Reshaping a nanobody against the resolvase RuvX

The target is RuvX, a Holliday junction resolvase from Acidocella sp., and the binder is a nanobody. The structures are models, and every effect on binding described here comes from computation rather than experiment.

Target sequence: MGLHNLAEFAGLLQPGQRLLALDPGSKRIGVALSDVGRAVASPYRVLARAKMKQNATEIAAICAREGVGGLVVGLALEADQRLGPRAQAARDWAHGISAATGLPVLMVDESLTSFEAHEQMIEAGVSRARRAEVIDKVAAAAILRRAIALLSPR

Starting nanobody: QVQLVETGGGLVQTGGSLRLSCKASGRTSSIYTMGWFRQAPGKERDFVAKIYWRVGVTTYADSVKGRFTISRDNASNMVYLLMNNLKPEDTAVYYCAANLGPVVAPVDNRENLYWGQGTQVTVSS

The site spans the target's loop from Leu77 to Leu83, its strand from Leu106 to Asp109, the adjoining Ser111 and Leu112, and the helical residues Arg91, Arg146 and Leu150. Numbering runs sequentially along each chain, not by an antibody scheme. Each mutant is compared with the parent sequence, the best design up to that point, and its swaps are dropped unless it becomes the new parent.

R110E changes a CDR3 arginine that forms a salt bridge and a backbone hydrogen bond with target Asp80 while lying against target Arg82. The predicted outcome, relative to the parent sequence, is a large loss. The mutant cannot be placed reliably on the target. Glutamate might suit Arg82, but it would face Asp80 with a like charge, which probably matters more.

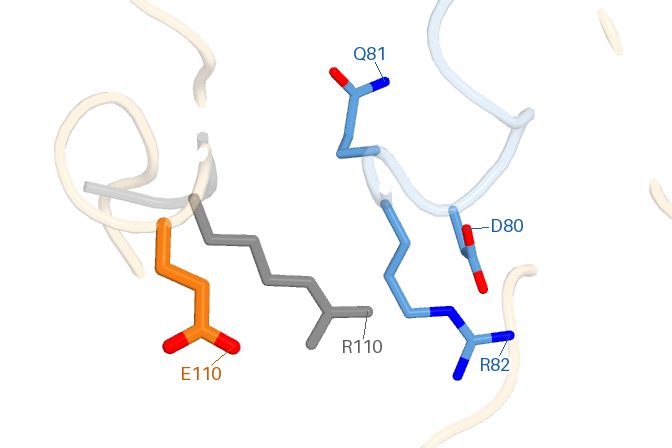
R110E near target Asp80, Gln81 and Arg82, with the old side chain gray, the new one orange and target residues blue. Dashes in these pictures mark polar contacts in a single prediction; the text goes by what most predictions agree on, which may be fewer bonds.

T33L replaces a CDR1 threonine that only grazes target Gln81. Binding rises, per the model. Leu33 also just grazes Gln81, but binder Lys50 now rests against target Ala79 and hydrogen-bonds to its backbone and to Gln81, while binder Leu113 loses its Gln81 contact. The benefit seems indirect, with leucine perhaps positioning its neighbors. This mutant becomes the parent sequence.

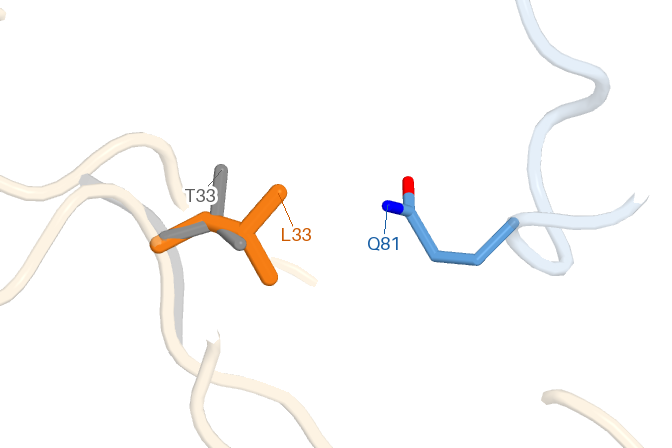
T33L beside target Gln81.

V107I+R110G alters a valine at the fringe of target Arg91 along with the arginine that pairs with target Asp80. The prediction reads as a severe loss for binding, and no dependable pose emerges. Removing the salt bridge is a plausible cause, as with R110E, though the two swaps cannot be separated.

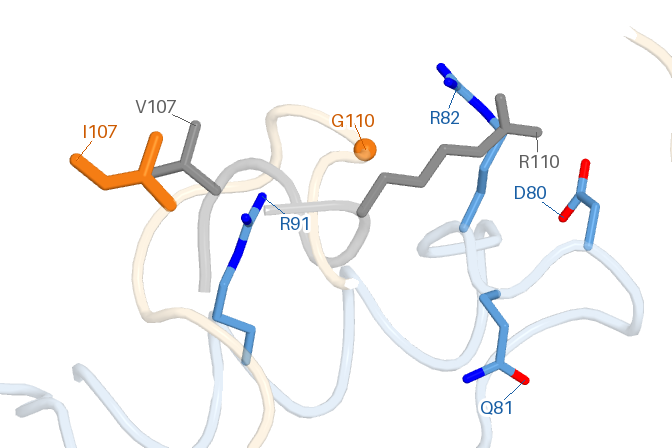
V107I+R110G with target Asp80, Gln81, Arg82 and Arg91.

A105F enlarges a CDR3 alanine that lightly brushes target Leu83 and Met107. It makes for a worse predicted binder. The ring reaches target Asn5, and binder Pro106 loses contact with Met107. Bulk here may nudge the loop off the strand.

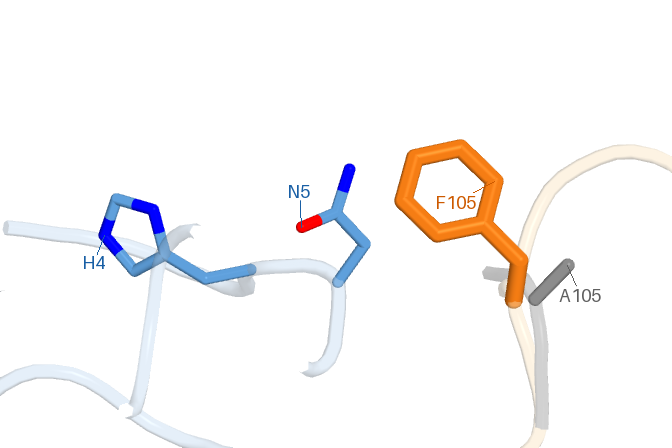
A105F near target His4 and Asn5.

Y32E replaces a CDR1 tyrosine that lies against target Asp109 and hydrogen-bonds to both it and Arg146. Carrying it, the nanobody is expected to bind far more weakly than the parent sequence. The model finds no convincing placement. Glutamate gives up the ring and brings negative charge toward Asp109, and either could be responsible.

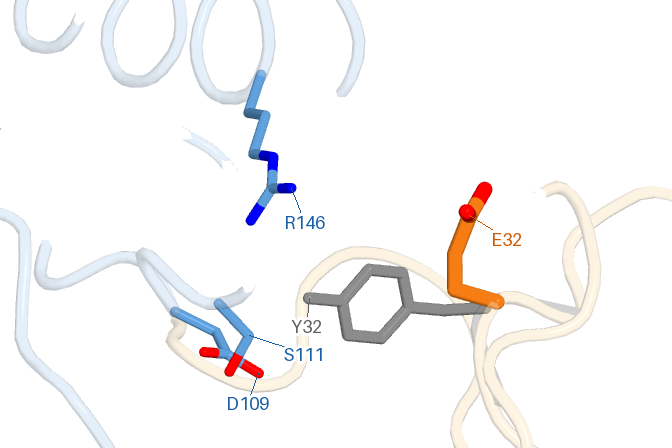
Y32E laid onto the parent's pose, with target Asp109, Ser111 and Arg146.

P102L changes a CDR3 proline that nestles against target Val108, Arg146 and Leu150 and makes a backbone-to-backbone hydrogen bond with Asp109. The computed outcome is a large loss. The pose shifts, Leu102 meets target Leu6, Leu106 and Leu150 instead, and the backbone bond disappears along with both hydrogen bonds from binder Tyr32. New contacts elsewhere do not compensate. Proline's compact ring probably helps keep this loop aligned.

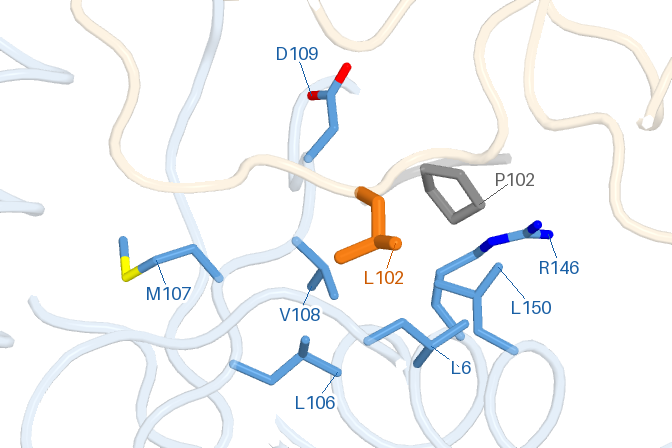
P102L among target Leu6, Leu106, Val108, Asp109, Arg146 and Leu150.

V107L revisits the valine at the edge of target Arg91. Modelled binding drops. Leucine makes just as little contact, so the contacts do not explain the result.

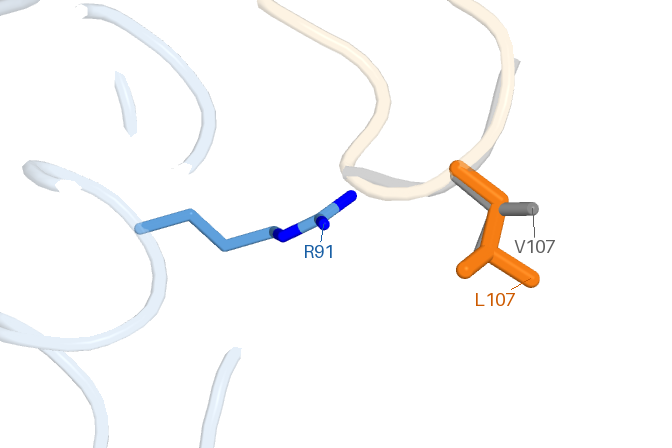
V107L beside target Arg91.

L33E+Y52D swaps the leucine near target Gln81 and a CDR2 tyrosine that hydrogen-bonds to target Ser111 and covers Ser111 and Leu112. The prediction amounts to a major loss for binding, with no trustworthy pose. Two new acids may be unwelcome on a surface that includes Asp80 and Asp109, and hydrophobic bulk is lost too, but neither swap is isolated.

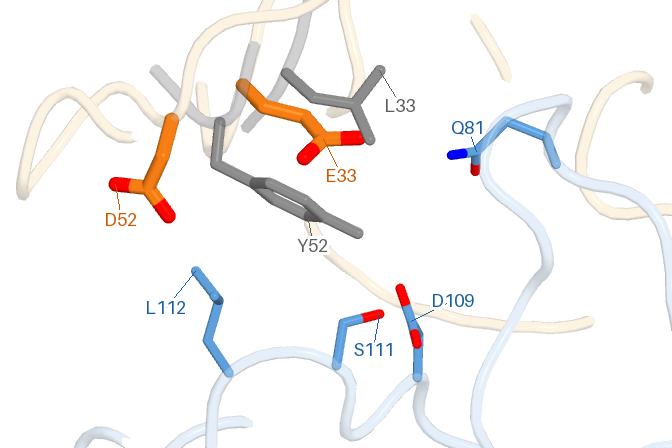
L33E+Y52D with target Gln81, Asp109, Ser111 and Leu112.

L33S shrinks that same leucine, which scarcely reaches target Gln81. It makes for a much worse binder in the model. Serine also just grazes Gln81, but binder Lys50 loses both hydrogen bonds gained with T33L. Although binder Val103, Asn109 and Leu113 pick up contacts, the result supports the idea that Leu33 works through its neighbors.

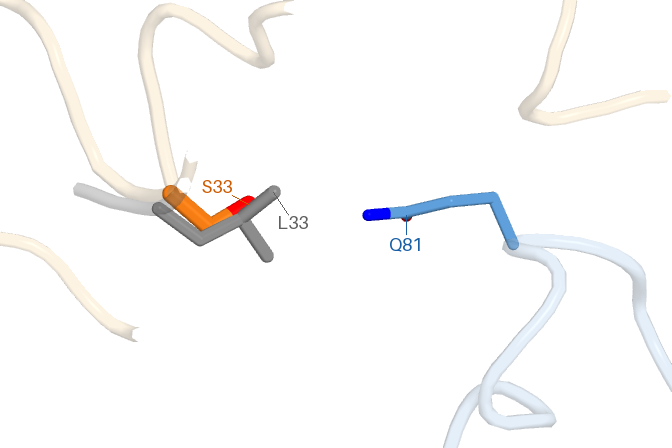
L33S beside target Gln81.

V57I+P102I changes a CDR2 valine resting on target Leu112 and the proline set against target Val108, Arg146 and Leu150. This mutant is probably a far weaker binder than the parent sequence. The pose moves, taking Ile57 to target Phe115 and Ile102 to target Leu6 and Leu150. Binder Gly101 takes over the backbone bond to Asp109, and Tyr32 loses its hydrogen bonds. The resemblance to P102L suggests position 102, though V57I may contribute.

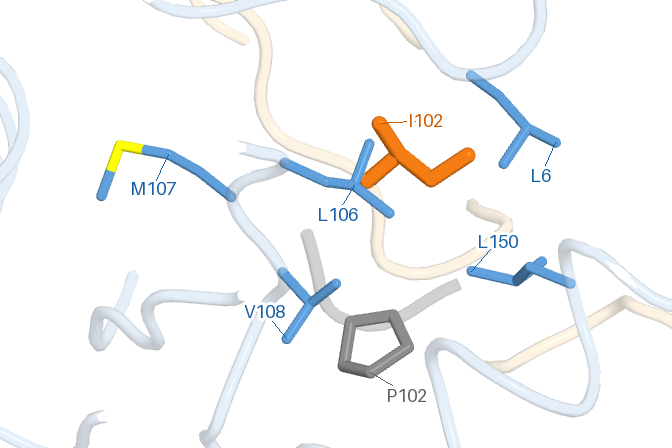
P102I, with the old binder laid onto the new pose, near target Leu6, Leu106, Met107, Val108 and Leu150.

P102G removes the proline ring that meets target Val108, Arg146 and Leu150. Against the parent sequence, the predicted outcome is a loss. Glycine keeps the backbone bond to target Asp109 but none of the packing, and binder Tyr32 loses its bond to Asp109. Proline thus seems to supply both fit and rigidity.

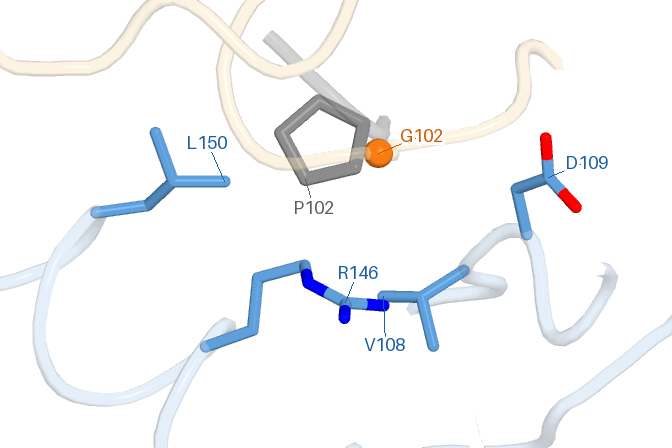
P102G with target Val108, Asp109, Arg146 and Leu150.

K50Y replaces the CDR2 lysine that touches target Ala79 and hydrogen-bonds to its backbone and to Gln81. Binding falls, per the model. Tyrosine reproduces all these contacts, while binder Asn109 trades its bond to the Gln81 backbone for one to the side chain. The contacts offer no clear explanation, though lysine's charge may suit a loop containing Glu78 and Asp80.

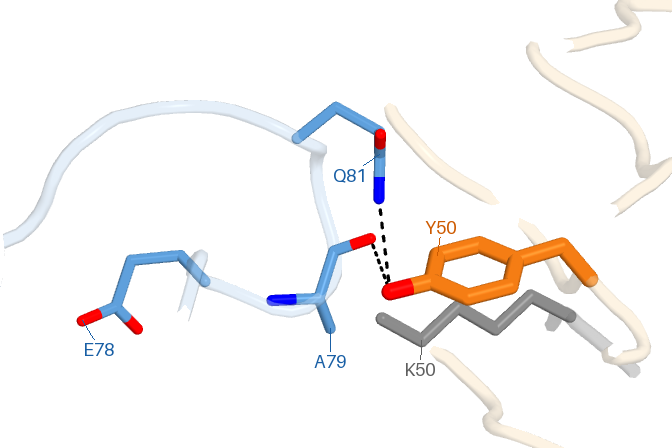
K50Y near target Glu78, Ala79 and Gln81.

T59L+N99Q changes a CDR2 threonine and a CDR3 asparagine that only skim target Ala79 and Gln81, respectively. The pair reads as a predicted gain for binding. Gln99 hydrogen-bonds to Gln81, plausibly thanks to its extra length, while Leu59 stays at the margin of Ala79. Binder Val103 adds contact with target Leu106, and Leu113 returns to Gln81. Neither swap can be credited alone, and both enter the parent sequence.

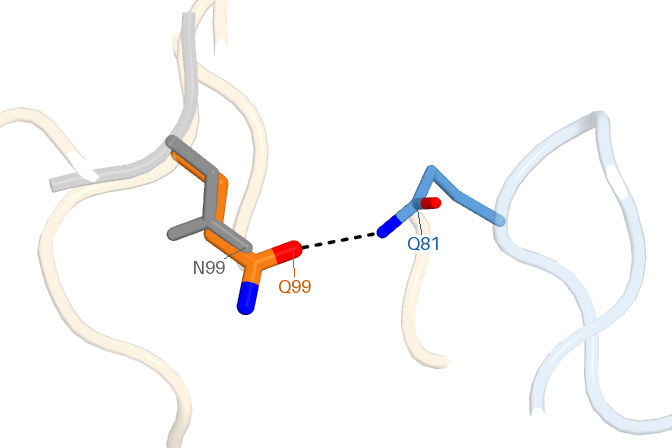
N99Q beside target Gln81.

G101S adds a side chain to a CDR3 glycine that hardly reaches target Leu150. It makes for a better predicted binder. Serine gains no contact, so the reason is unclear, though it may restrain a flexible loop. The swap joins the parent sequence.

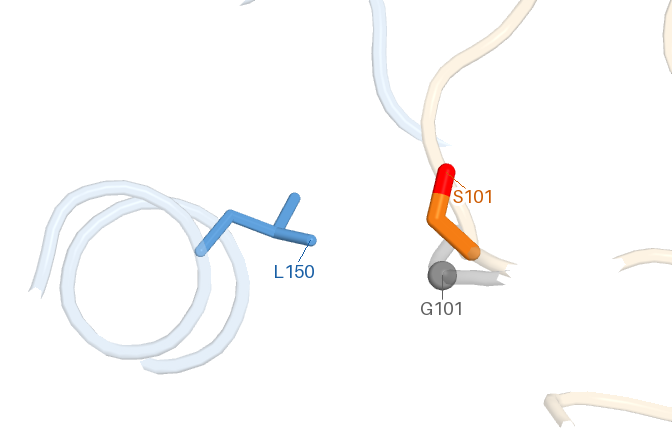
G101S beside target Leu150.

P106Y replaces a proline that touches target Leu3, Arg91 and Met107 and hydrogen-bonds to Arg91 through its backbone. The mutant is expected to bind more weakly than the parent sequence. Tyrosine keeps the Leu3 and Arg91 interactions but loses Met107, suggesting that the smaller, stiffer ring sits better by the strand.

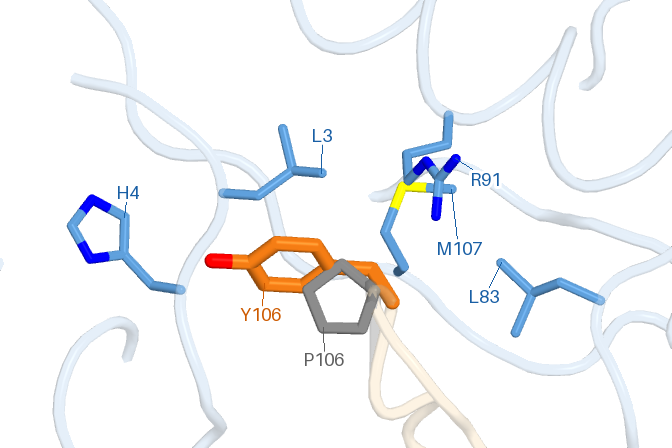
P106Y among target Leu3, His4, Leu83, Arg91 and Met107.

L33F puts an aromatic ring in place of the leucine that skims target Gln81. The computed outcome is a large loss. Phe33 does press against Gln81, but binder Asn109 loses its bond to that residue's backbone, and Arg110 loses its packing against target Asp80. Set beside threonine and serine, this suggests a narrow size window that leucine fits.

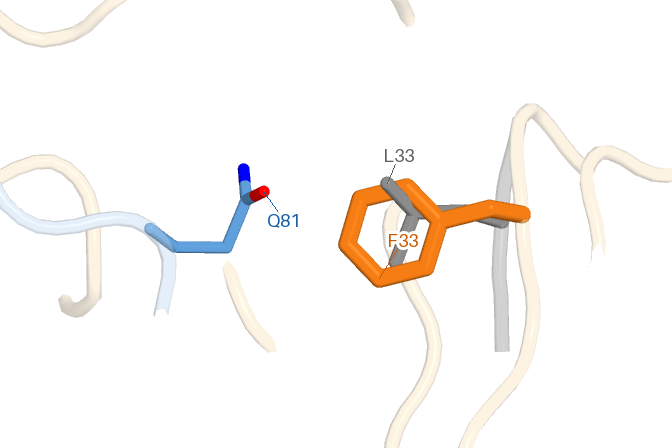
L33F beside target Gln81.

V103N+V104P changes two CDR3 valines. Val103 touches target Leu106 and Leu150, while Val104 contacts target Leu75, Leu77 and Met107 through Asp109, with a backbone-to-backbone bond to Met107. Modelled binding drops sharply. Asn103 keeps only Leu150, and Pro104 loses Leu77, Asp109 and the backbone bond. Proline has no amide hydrogen to donate and asparagine is polar for this greasy patch, so both may contribute.

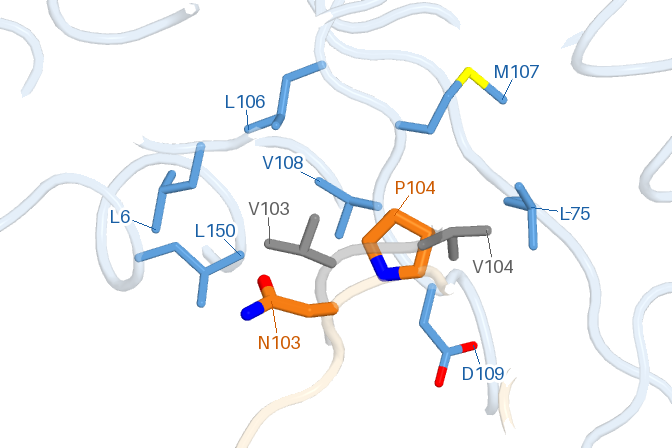
V103N+V104P with target Leu75, Leu106, Met107, Val108, Asp109 and Leu150.

Y52F+P102L removes the hydroxyl that bonds to target Ser111 and replaces the proline lying against target Val108, Arg146 and Leu150. The prediction comes out as a loss for binding. Phe52 keeps its packing without the hydrogen bond. This time Leu102 retains proline's contacts, so leucine can fit, but binder Tyr32 again loses its bond to Arg146 and Val103 again leaves Leu150. Disturbed neighbors, the missing hydroxyl or both could be the cause.

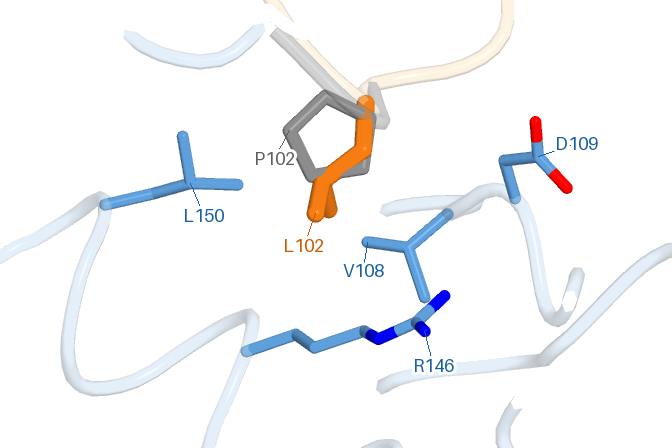
P102L with target Val108, Asp109, Arg146 and Leu150.

The best design overall carries T33L+T59L+N99Q+G101S. Its modelled interface is confident, and it is predicted to bind far better than the starting nanobody.

Final nanobody: QVQLVETGGGLVQTGGSLRLSCKASGRTSSIYLMGWFRQAPGKERDFVAKIYWRVGVTLYADSVKGRFTISRDNASNMVYLLMNNLKPEDTAVYYCAAQLSPVVAPVDNRENLYWGQGTQVTVSS

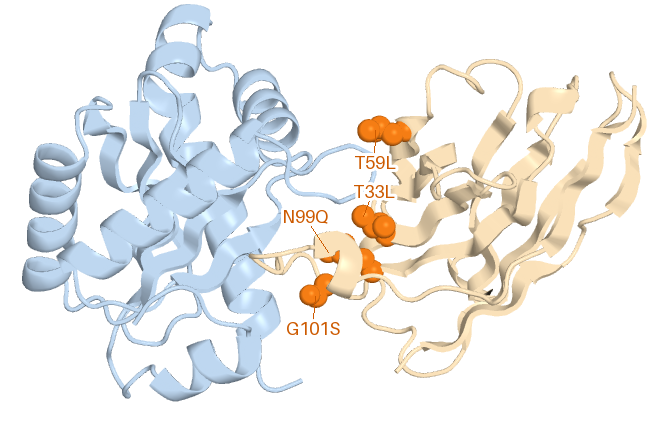
The final complex, with the target pale blue, the binder pale orange and the side chains that differ from the start as orange spheres.

The predictions favor a compact, hydrophobic CDR3 along the target's strand. Binder Pro102 and Val104 pair their backbones with target Asp109 and Met107, while Val103 and Pro106 cover nearby nonpolar surface. Beside them, the models favor tyrosine at binder position 32 for target Asp109 and Arg146, and at 52 for target Ser111 and Leu112, although 52 is only tested in combination.

At the target's Ala79 to Arg82 loop, the predictions favor positive charge and hydrogen bonds: binder Arg110 for Asp80, Lys50 for Ala79 and Gln81, and Asn109 and Gln99 for Gln81, with framework Phe37 and Phe47 alongside. The predicted gains come from positions with little initial contact, namely leucine at 33, serine at 101, and Leu59 together with Gln99. The models disfavor acids facing the target's aspartates, replacing either CDR3 proline, breaking the backbone pairing, a small or aromatic residue at 33, tyrosine at 50, and added bulk at 105 or 107.